Designing a minibinder against a pRmeGR4a plasmid protein

A helical surface that mixes hydrocarbon and charge poses two chemical problems at once. A binder has to cover the nonpolar side chains closely enough to exclude water, while leaving nearby lysines and glutamates either solvated or paired. Our example is a protein encoded by the Rhizobium meliloti plasmid pRmeGR4a, and the sequence may represent just one domain.

Target sequence: MREEMHPVDQYEAFDALAKQGKEIADIAARFGTTETIVRKRLALARVSPILLQQFRDEDMTFAQLSAFTVSDDHERQVTIWNSLASWNRDPHSIRRALTEEMIPATDKRVQFIGGLEAYEEAGGQVQRELFDERNAGYAMDVALVERLVAEKLETAAATVRAEGWKWVESSATALRVIMR

Starting binder, 68 residues: MTKEEKEELKKLFRKAIKELRKELKDVFSPTEQADYIQIFLGMIADGFPPDKDVQEAYAEAYAEYLSQ

Modelled complex:
Amino acid sequence: MREEMHPVDQYEAFDALAKQGKEIADIAARFGTTETIVRKRLALARVSPILLQQFRDEDMTFAQLSAFTVSDDHERQVTIWNSLASWNRDPHSIRRALTEEMIPATDKRVQFIGGLEAYEEAGGQVQRELFDERNAGYAMDVALVERLVAEKLETAAATVRAEGWKWVESSATALRVIMR
Amino acid sequence: MTKEEKEELKKLFRKAIKELRKELKDVFSPTEQADYIQIFLGMIADGFPPDKDVQEAYAEAYAEYLSQ
């Protein structure tokens, strides 16, 4: 019996074809697999070669390796992996460590300002999530999200202030207020 | 301010709270809503000249909201 290709070897083969301009559907057809599997393998392009080698060496599971695709920062990936205790290296803990300084699309502040779309229109960087279909991604700039919240509040406040001053200008008591 | 002017300003703050709450109530917790409303009323009040009656109207509108 022939062994199936190692996931990293599949990634390398798929990546070579994608660089030649082949579509994901064509790659899936050539290898007798699904577009979903091809996309998940291609996501390994985000992961440090150091961690890919550790996966080849069986020092981590594919689920752990896949958690690192939430980021494309290779130095941070390696730092996180080396800093986590062996009992705290489950995929959830890896994703949390990589994203603890980011705001998920499901965050109430992100929803209030109009979603990741509004955040991106304001110039914010987004980190898209490939392995968690419930979350569209992360806003990487917390300060920008908070600024956009404040701007929405200030725009509403300016409208209210303008309403108040129209009343003062139009009333018979406006002269007395000015004279003081 | 006259008594009538102060009451109109309080009505302005109450209306502003009501309108903002429509956007907050389905997204934020009651505690978060109160915090955002306090910030918002401060932003409105900062647009008026420094005045004891403005500060009282702001404080009374916020206290009324919190008592609900």

All structures here are models, and the effects on binding are computed estimates that no experiment has checked.

The binder meets the target with its first two helices and the loops that follow them. Every residue numbered above 100 below belongs to the target, and all the others belong to the binder. Each round alters the best design so far, called the reference, and is compared with it.

Round 1 makes the replacement E32D in the second helix, where Glu32 forms a salt bridge with the target's Lys108. The variant scores below the reference. Asp32 holds no lasting contact with the target. The charge is unchanged, so the likely problem is reach: aspartate is shorter by a methylene.

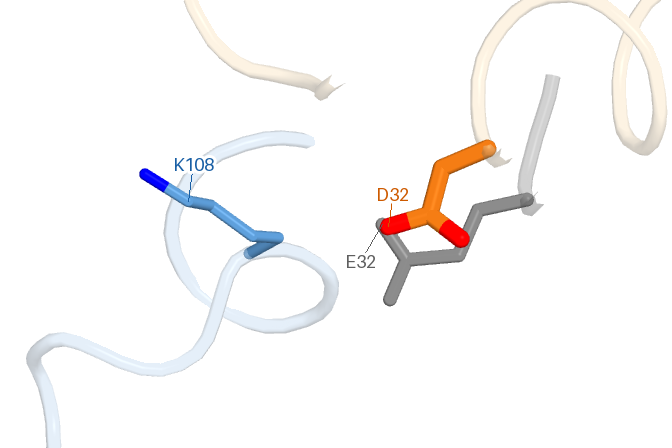
E32D beside Lys108, with the old side chain in gray, the new one in orange and the target's residues in blue. Throughout, dashed lines are the polar contacts of just the one model drawn; the text follows the consensus of the predictions, so the two can differ.

Round 2 combines E8F and F40L. Glu8, in the first helix, lies against Trp167, while Phe40, in the second, covers Ala156 and Ala157. This pair scores far below the reference, and the binder can no longer be placed with confidence. Leucine may underfill the space over the alanines, or a ring at position 8 may crowd the tryptophan, but the effects cannot be separated.

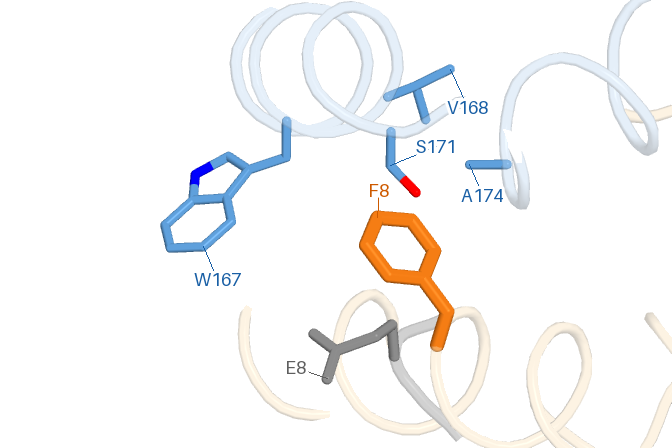
E8F with the target's Trp167, Val168, Ser171 and Ala174.

In round 3, E8S shortens that same neighbor of Trp167, and I39V trims a second-helix residue that only grazes Leu153. The result is about level with the reference, which stays as it is. Ser8 still rests on the tryptophan and Val39 still brushes the leucine, suggesting that neither the glutamate's charge nor the isoleucine's extra carbon contributes much.

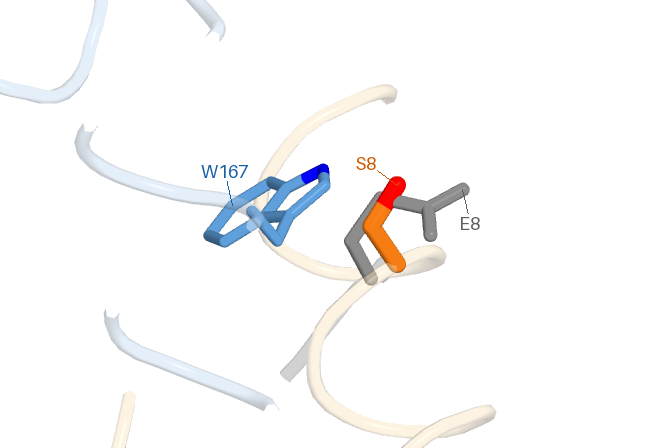
E8S next to the target's Trp167.

Round 4 pairs E23Y with V27A. Glu23 makes a salt bridge from the first helix to Lys152, and Val27 leans on Lys108 from the following loop. The design scores far below the reference. No reliable binding arrangement emerges. Losing a charge partner and shrinking a nonpolar contact could each be harmful, and this round cannot apportion the blame.

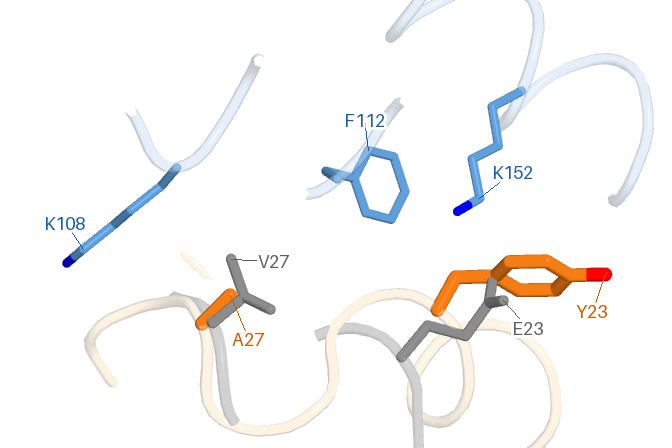
E23Y and V27A laid onto the earlier design's pose, with the target's Lys108, Phe112 and Lys152.

Round 5 reverses a charge near the start of the first helix with E5K, where Glu5 sits against Trp167. The score is essentially unchanged, and the replacement is not kept. Lys5 touches Trp167 and also Val168. The sign of the charge seems unimportant here, perhaps because both residues make contact through their hydrocarbon stems.

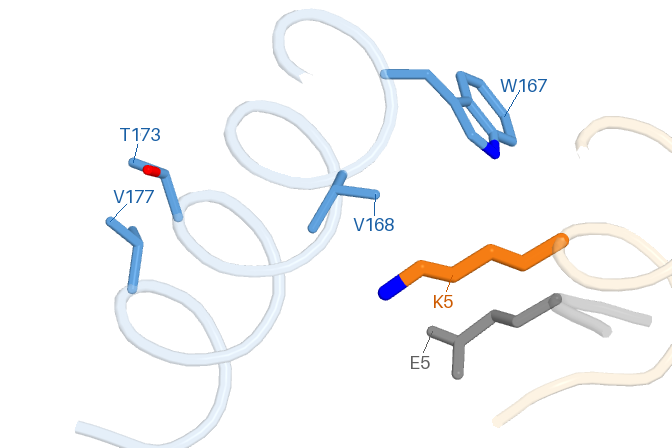
E5K among the target's Trp167, Val168, Thr173 and Val177.

Round 6 brings F28N and I39K together. Phe28, in the loop between the helices, packs against Lys108 and Phe112, and Ile39 has only its glancing contact with Leu153. The variant scores far below the reference, and its placement on the target becomes uncertain. Exchanging the aromatic ring for a small amide is a plausible cause, although the new charge near Leu153 could also contribute.

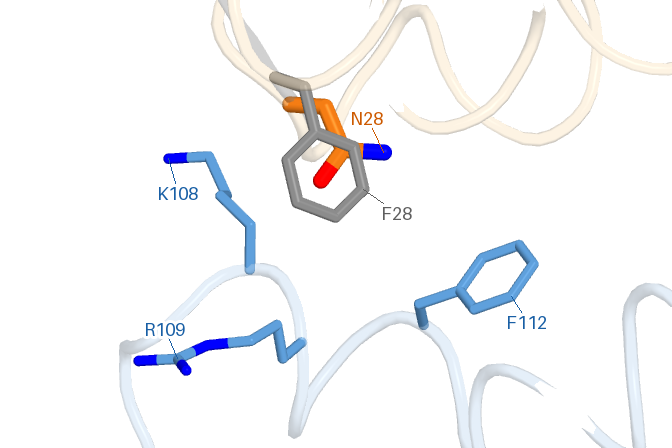
F28N with the target's Lys108, Arg109 and Phe112.

Round 7 tests K15M, at a first-helix lysine that pairs with the target's Glu163. It scores below the reference. Met15 finds no steady partner. Methionine offers a similarly long, flexible chain without the positive charge, so the charge is probably what makes this position useful.

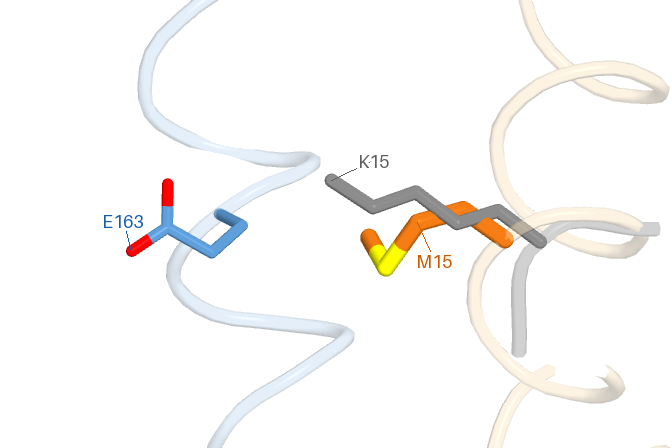
K15M opposite the target's Glu163.

Round 8 returns to the partner of Lys152 with the single replacement E23N. This scores far below the reference, leaving no trustworthy model of the complex. Asparagine is polar, but it is neutral and shorter than glutamate. Since tyrosine here accompanied a similar collapse, the simplest inference is that the salt bridge helps fix the binder in place.

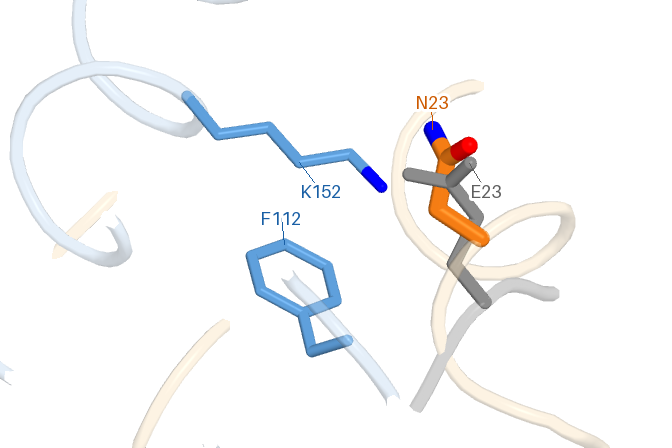
E23N near the target's Phe112 and Lys152.

Round 9 combines E5V, at the glutamate lying on Trp167, with V27I, at the loop valine touching Lys108. The pair scores above the reference and takes its place, so both replacements carry forward. Val5 contacts Trp167 and Ser171, while Ile27 keeps Lys108 and extends to Gln111 and Phe112. The binder's Leu12 also picks up Glu163. Better nonpolar packing at either end of the interface could explain the gain, but neither replacement is tested alone.

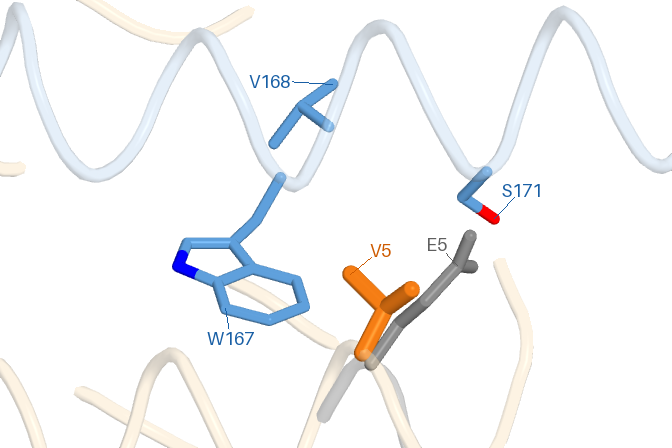
E5V with the target's Trp167, Val168 and Ser171, the old binder laid onto the new pose.

In round 10 the replacements are L24I and Y36H. Leu24 packs on Phe112 from the end of the first helix, and Tyr36 spans Val149 and Leu153 from the second. The variant scores below the reference and is set aside. Ile24 retains Phe112, but His36 loses Val149 and hardly reaches Leu153. Contacts gained elsewhere, Leu12 with Gly164, Phe40 with Leu153 and the Lys15 salt bridge to Glu163, do not compensate. The smaller, more polar ring is the likelier culprit, though isoleucine's branching could also disturb the helix.

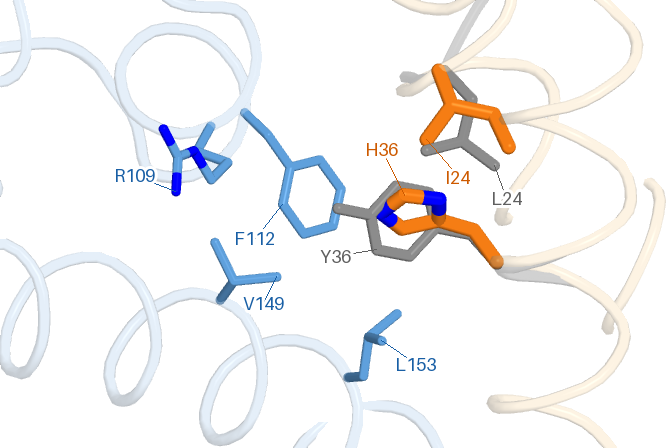
Y36H and L24I with the target's Arg109, Phe112, Val149 and Leu153.

Round 11 introduces L9F in the first helix, where Leu9 touches Gly164. It scores above the reference, and Phe9 is carried forward. The ring packs against Trp167, Val168 and Ile178. Nearby, Thr2 now meets Val177 and Val5 adds Ala174 and Val177, while Phe48 gives up Val168. The larger aromatic side chain appears to fill a nonpolar space that leucine leaves open, helping the start of the helix settle against the target.

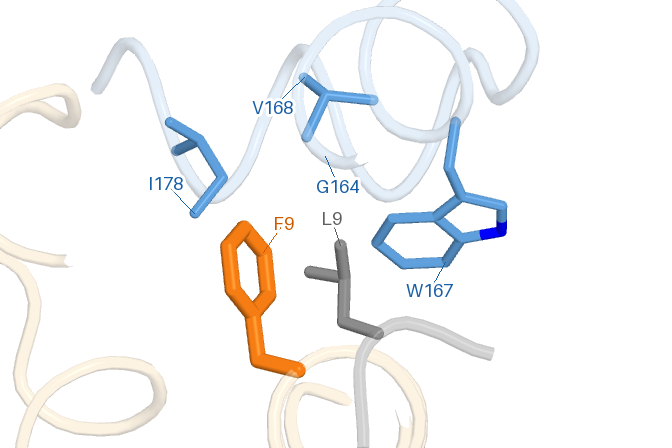
L9F among the target's Gly164, Trp167, Val168 and Ile178.

Round 12 restores the original glutamate with V5E and adds M43A. In the reference, Val5 contacts Trp167, Ala174 and Val177. Met43, in the second helix, lies over Leu153, Glu154 and Ala157, with a backbone hydrogen bond to Arg161. Together the replacements score below the reference. Glu5 touches Trp167 and Thr173, and Ala43 keeps only the hydrogen bond. Thr2 also loses Val177, and Asp51 loses Ile178. Both changes remove nonpolar packing, so either may be responsible.

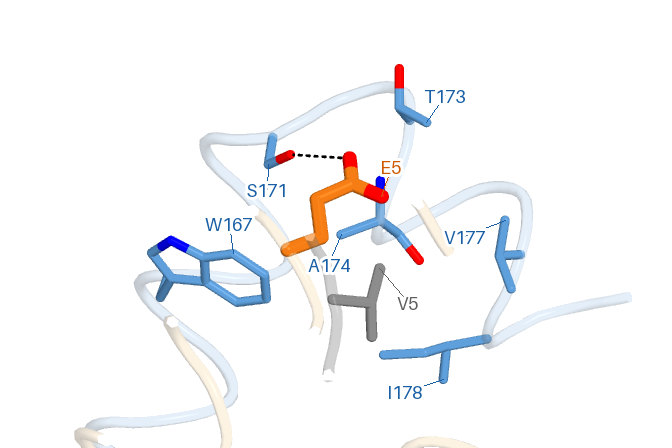
V5E with the target's Trp167, Ser171, Thr173, Ala174, Val177 and Ile178.

Round 13 places two alanines in the second helix, F40A and G47A. Phe40 covers Ala156 and Ala157, and the backbone of Gly47 hydrogen bonds to Trp165. The design scores far below the reference. Ala47 preserves that bond and gains contact with Arg161, whereas Ala40 has no persistent target contact. Thr2 and Val5 also leave Val177, and Leu20 leaves Leu153. A gap where the ring was would fit both this result and round 2, but Phe40 is never changed alone, and the added methyl at position 47 might shift the binder.

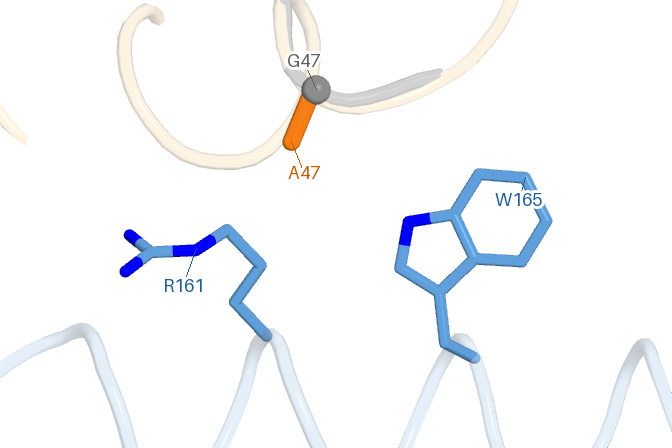
G47A beside the target's Arg161 and Trp165.

Round 14 makes E4D at a first-helix residue that scarcely reaches Trp167. It scores about the same as the reference and is not adopted. Asp4 is just as marginal. Unlike Glu32, this glutamate has no salt bridge to the target to lose, which probably explains why shortening it matters so little.

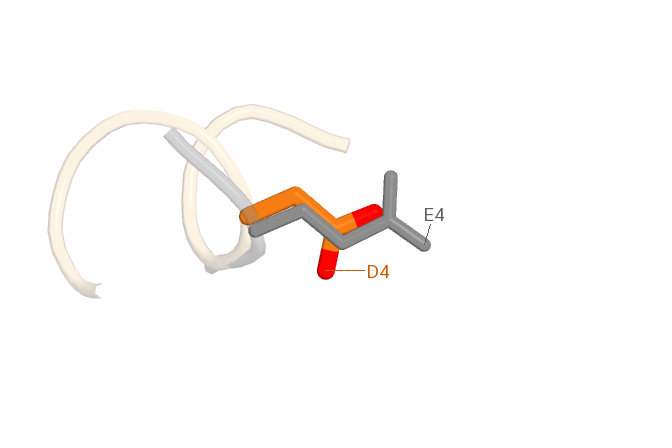
E4D, with no target residue close enough to be drawn.

Round 15 tries M43L, at the methionine that covers Leu153, Glu154 and Ala157 and bonds through its backbone to Arg161. The score holds roughly steady, and methionine stays. Leu43 keeps Leu153 and the hydrogen bond but releases the other neighbors. Taken with the alanine variant, this suggests that covering Leu153 may be the useful part of the side chain's job.

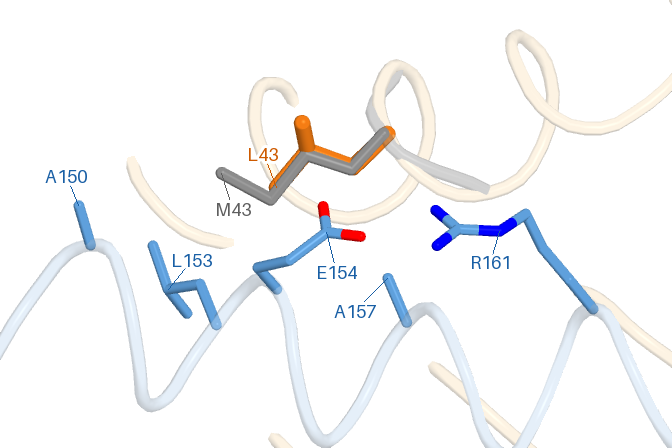
M43L with the target's Ala150, Leu153, Glu154, Ala157 and Arg161.

Round 16 tests D51Y in the loop after the second helix, where Asp51 touches Ile178. The variant comes out about even with the reference, which is retained. Tyr51 contacts Val177 instead. One peripheral contact seems simply to be traded for another, with no evident benefit from the ring.

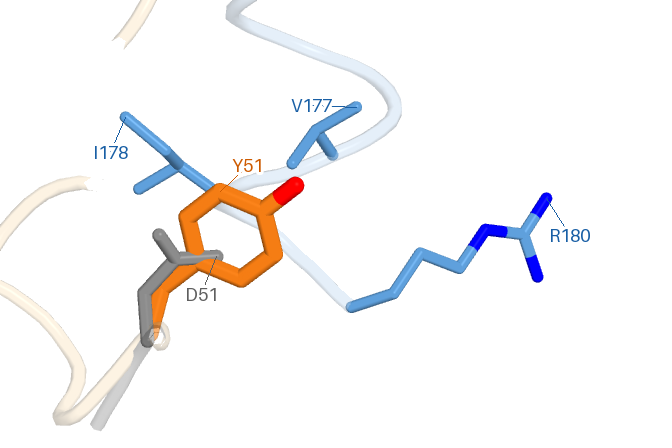
D51Y near the target's Val177, Ile178 and Arg180.

The best design overall is the one from round 11, carrying E5V, L9F and V27I. It scores far above the starting binder, and its interface is predicted with confidence.

Final sequence: MTKEVKEEFKKLFRKAIKELRKELKDIFSPTEQADYIQIFLGMIADGFPPDKDVQEAYAEAYAEYLSQ

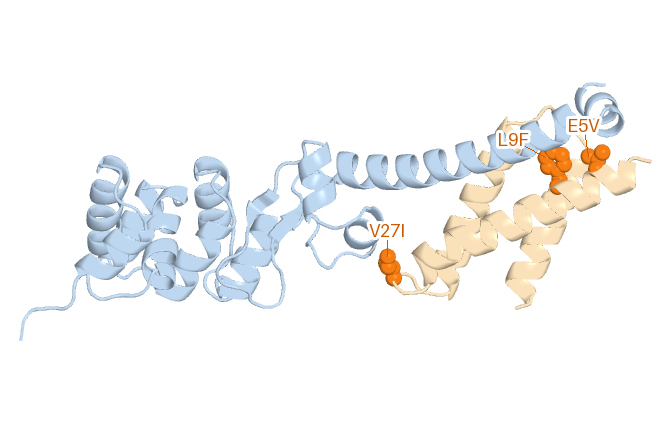
The final complex, with the target in pale blue, the binder in pale orange and the side chains that differ from the start as orange spheres.

For this target, the predictions favor continuous nonpolar packing supported by charges that reach their partners. The clearest gain is an aromatic ring at binder position 9, against Trp167, Val168 and Ile178. Valine at 5 beside that patch and isoleucine at 27 near Phe112 are favored as a pair. Phe28, Tyr36 and Phe40 appear worth keeping large and aromatic, though that evidence comes from combined replacements, and position 43 accepts methionine or leucine over Leu153. Leu12, Ala16, Leu20 and Ile44 complete the modeled packing on Val160 and Leu153 but remain untested.

Among the charges, the models prefer Glu23 opposite Lys152 most strongly, along with Lys15 opposite Glu163 and a full-length Glu32 opposite Lys108. They tolerate the smaller side chains tried at 4, 8 and 39, and tyrosine at 51, without rewarding them. The changes to avoid, on these predictions, are neutralizing or shortening a salt-bridge partner and shrinking the rings that cover the target's nonpolar surface.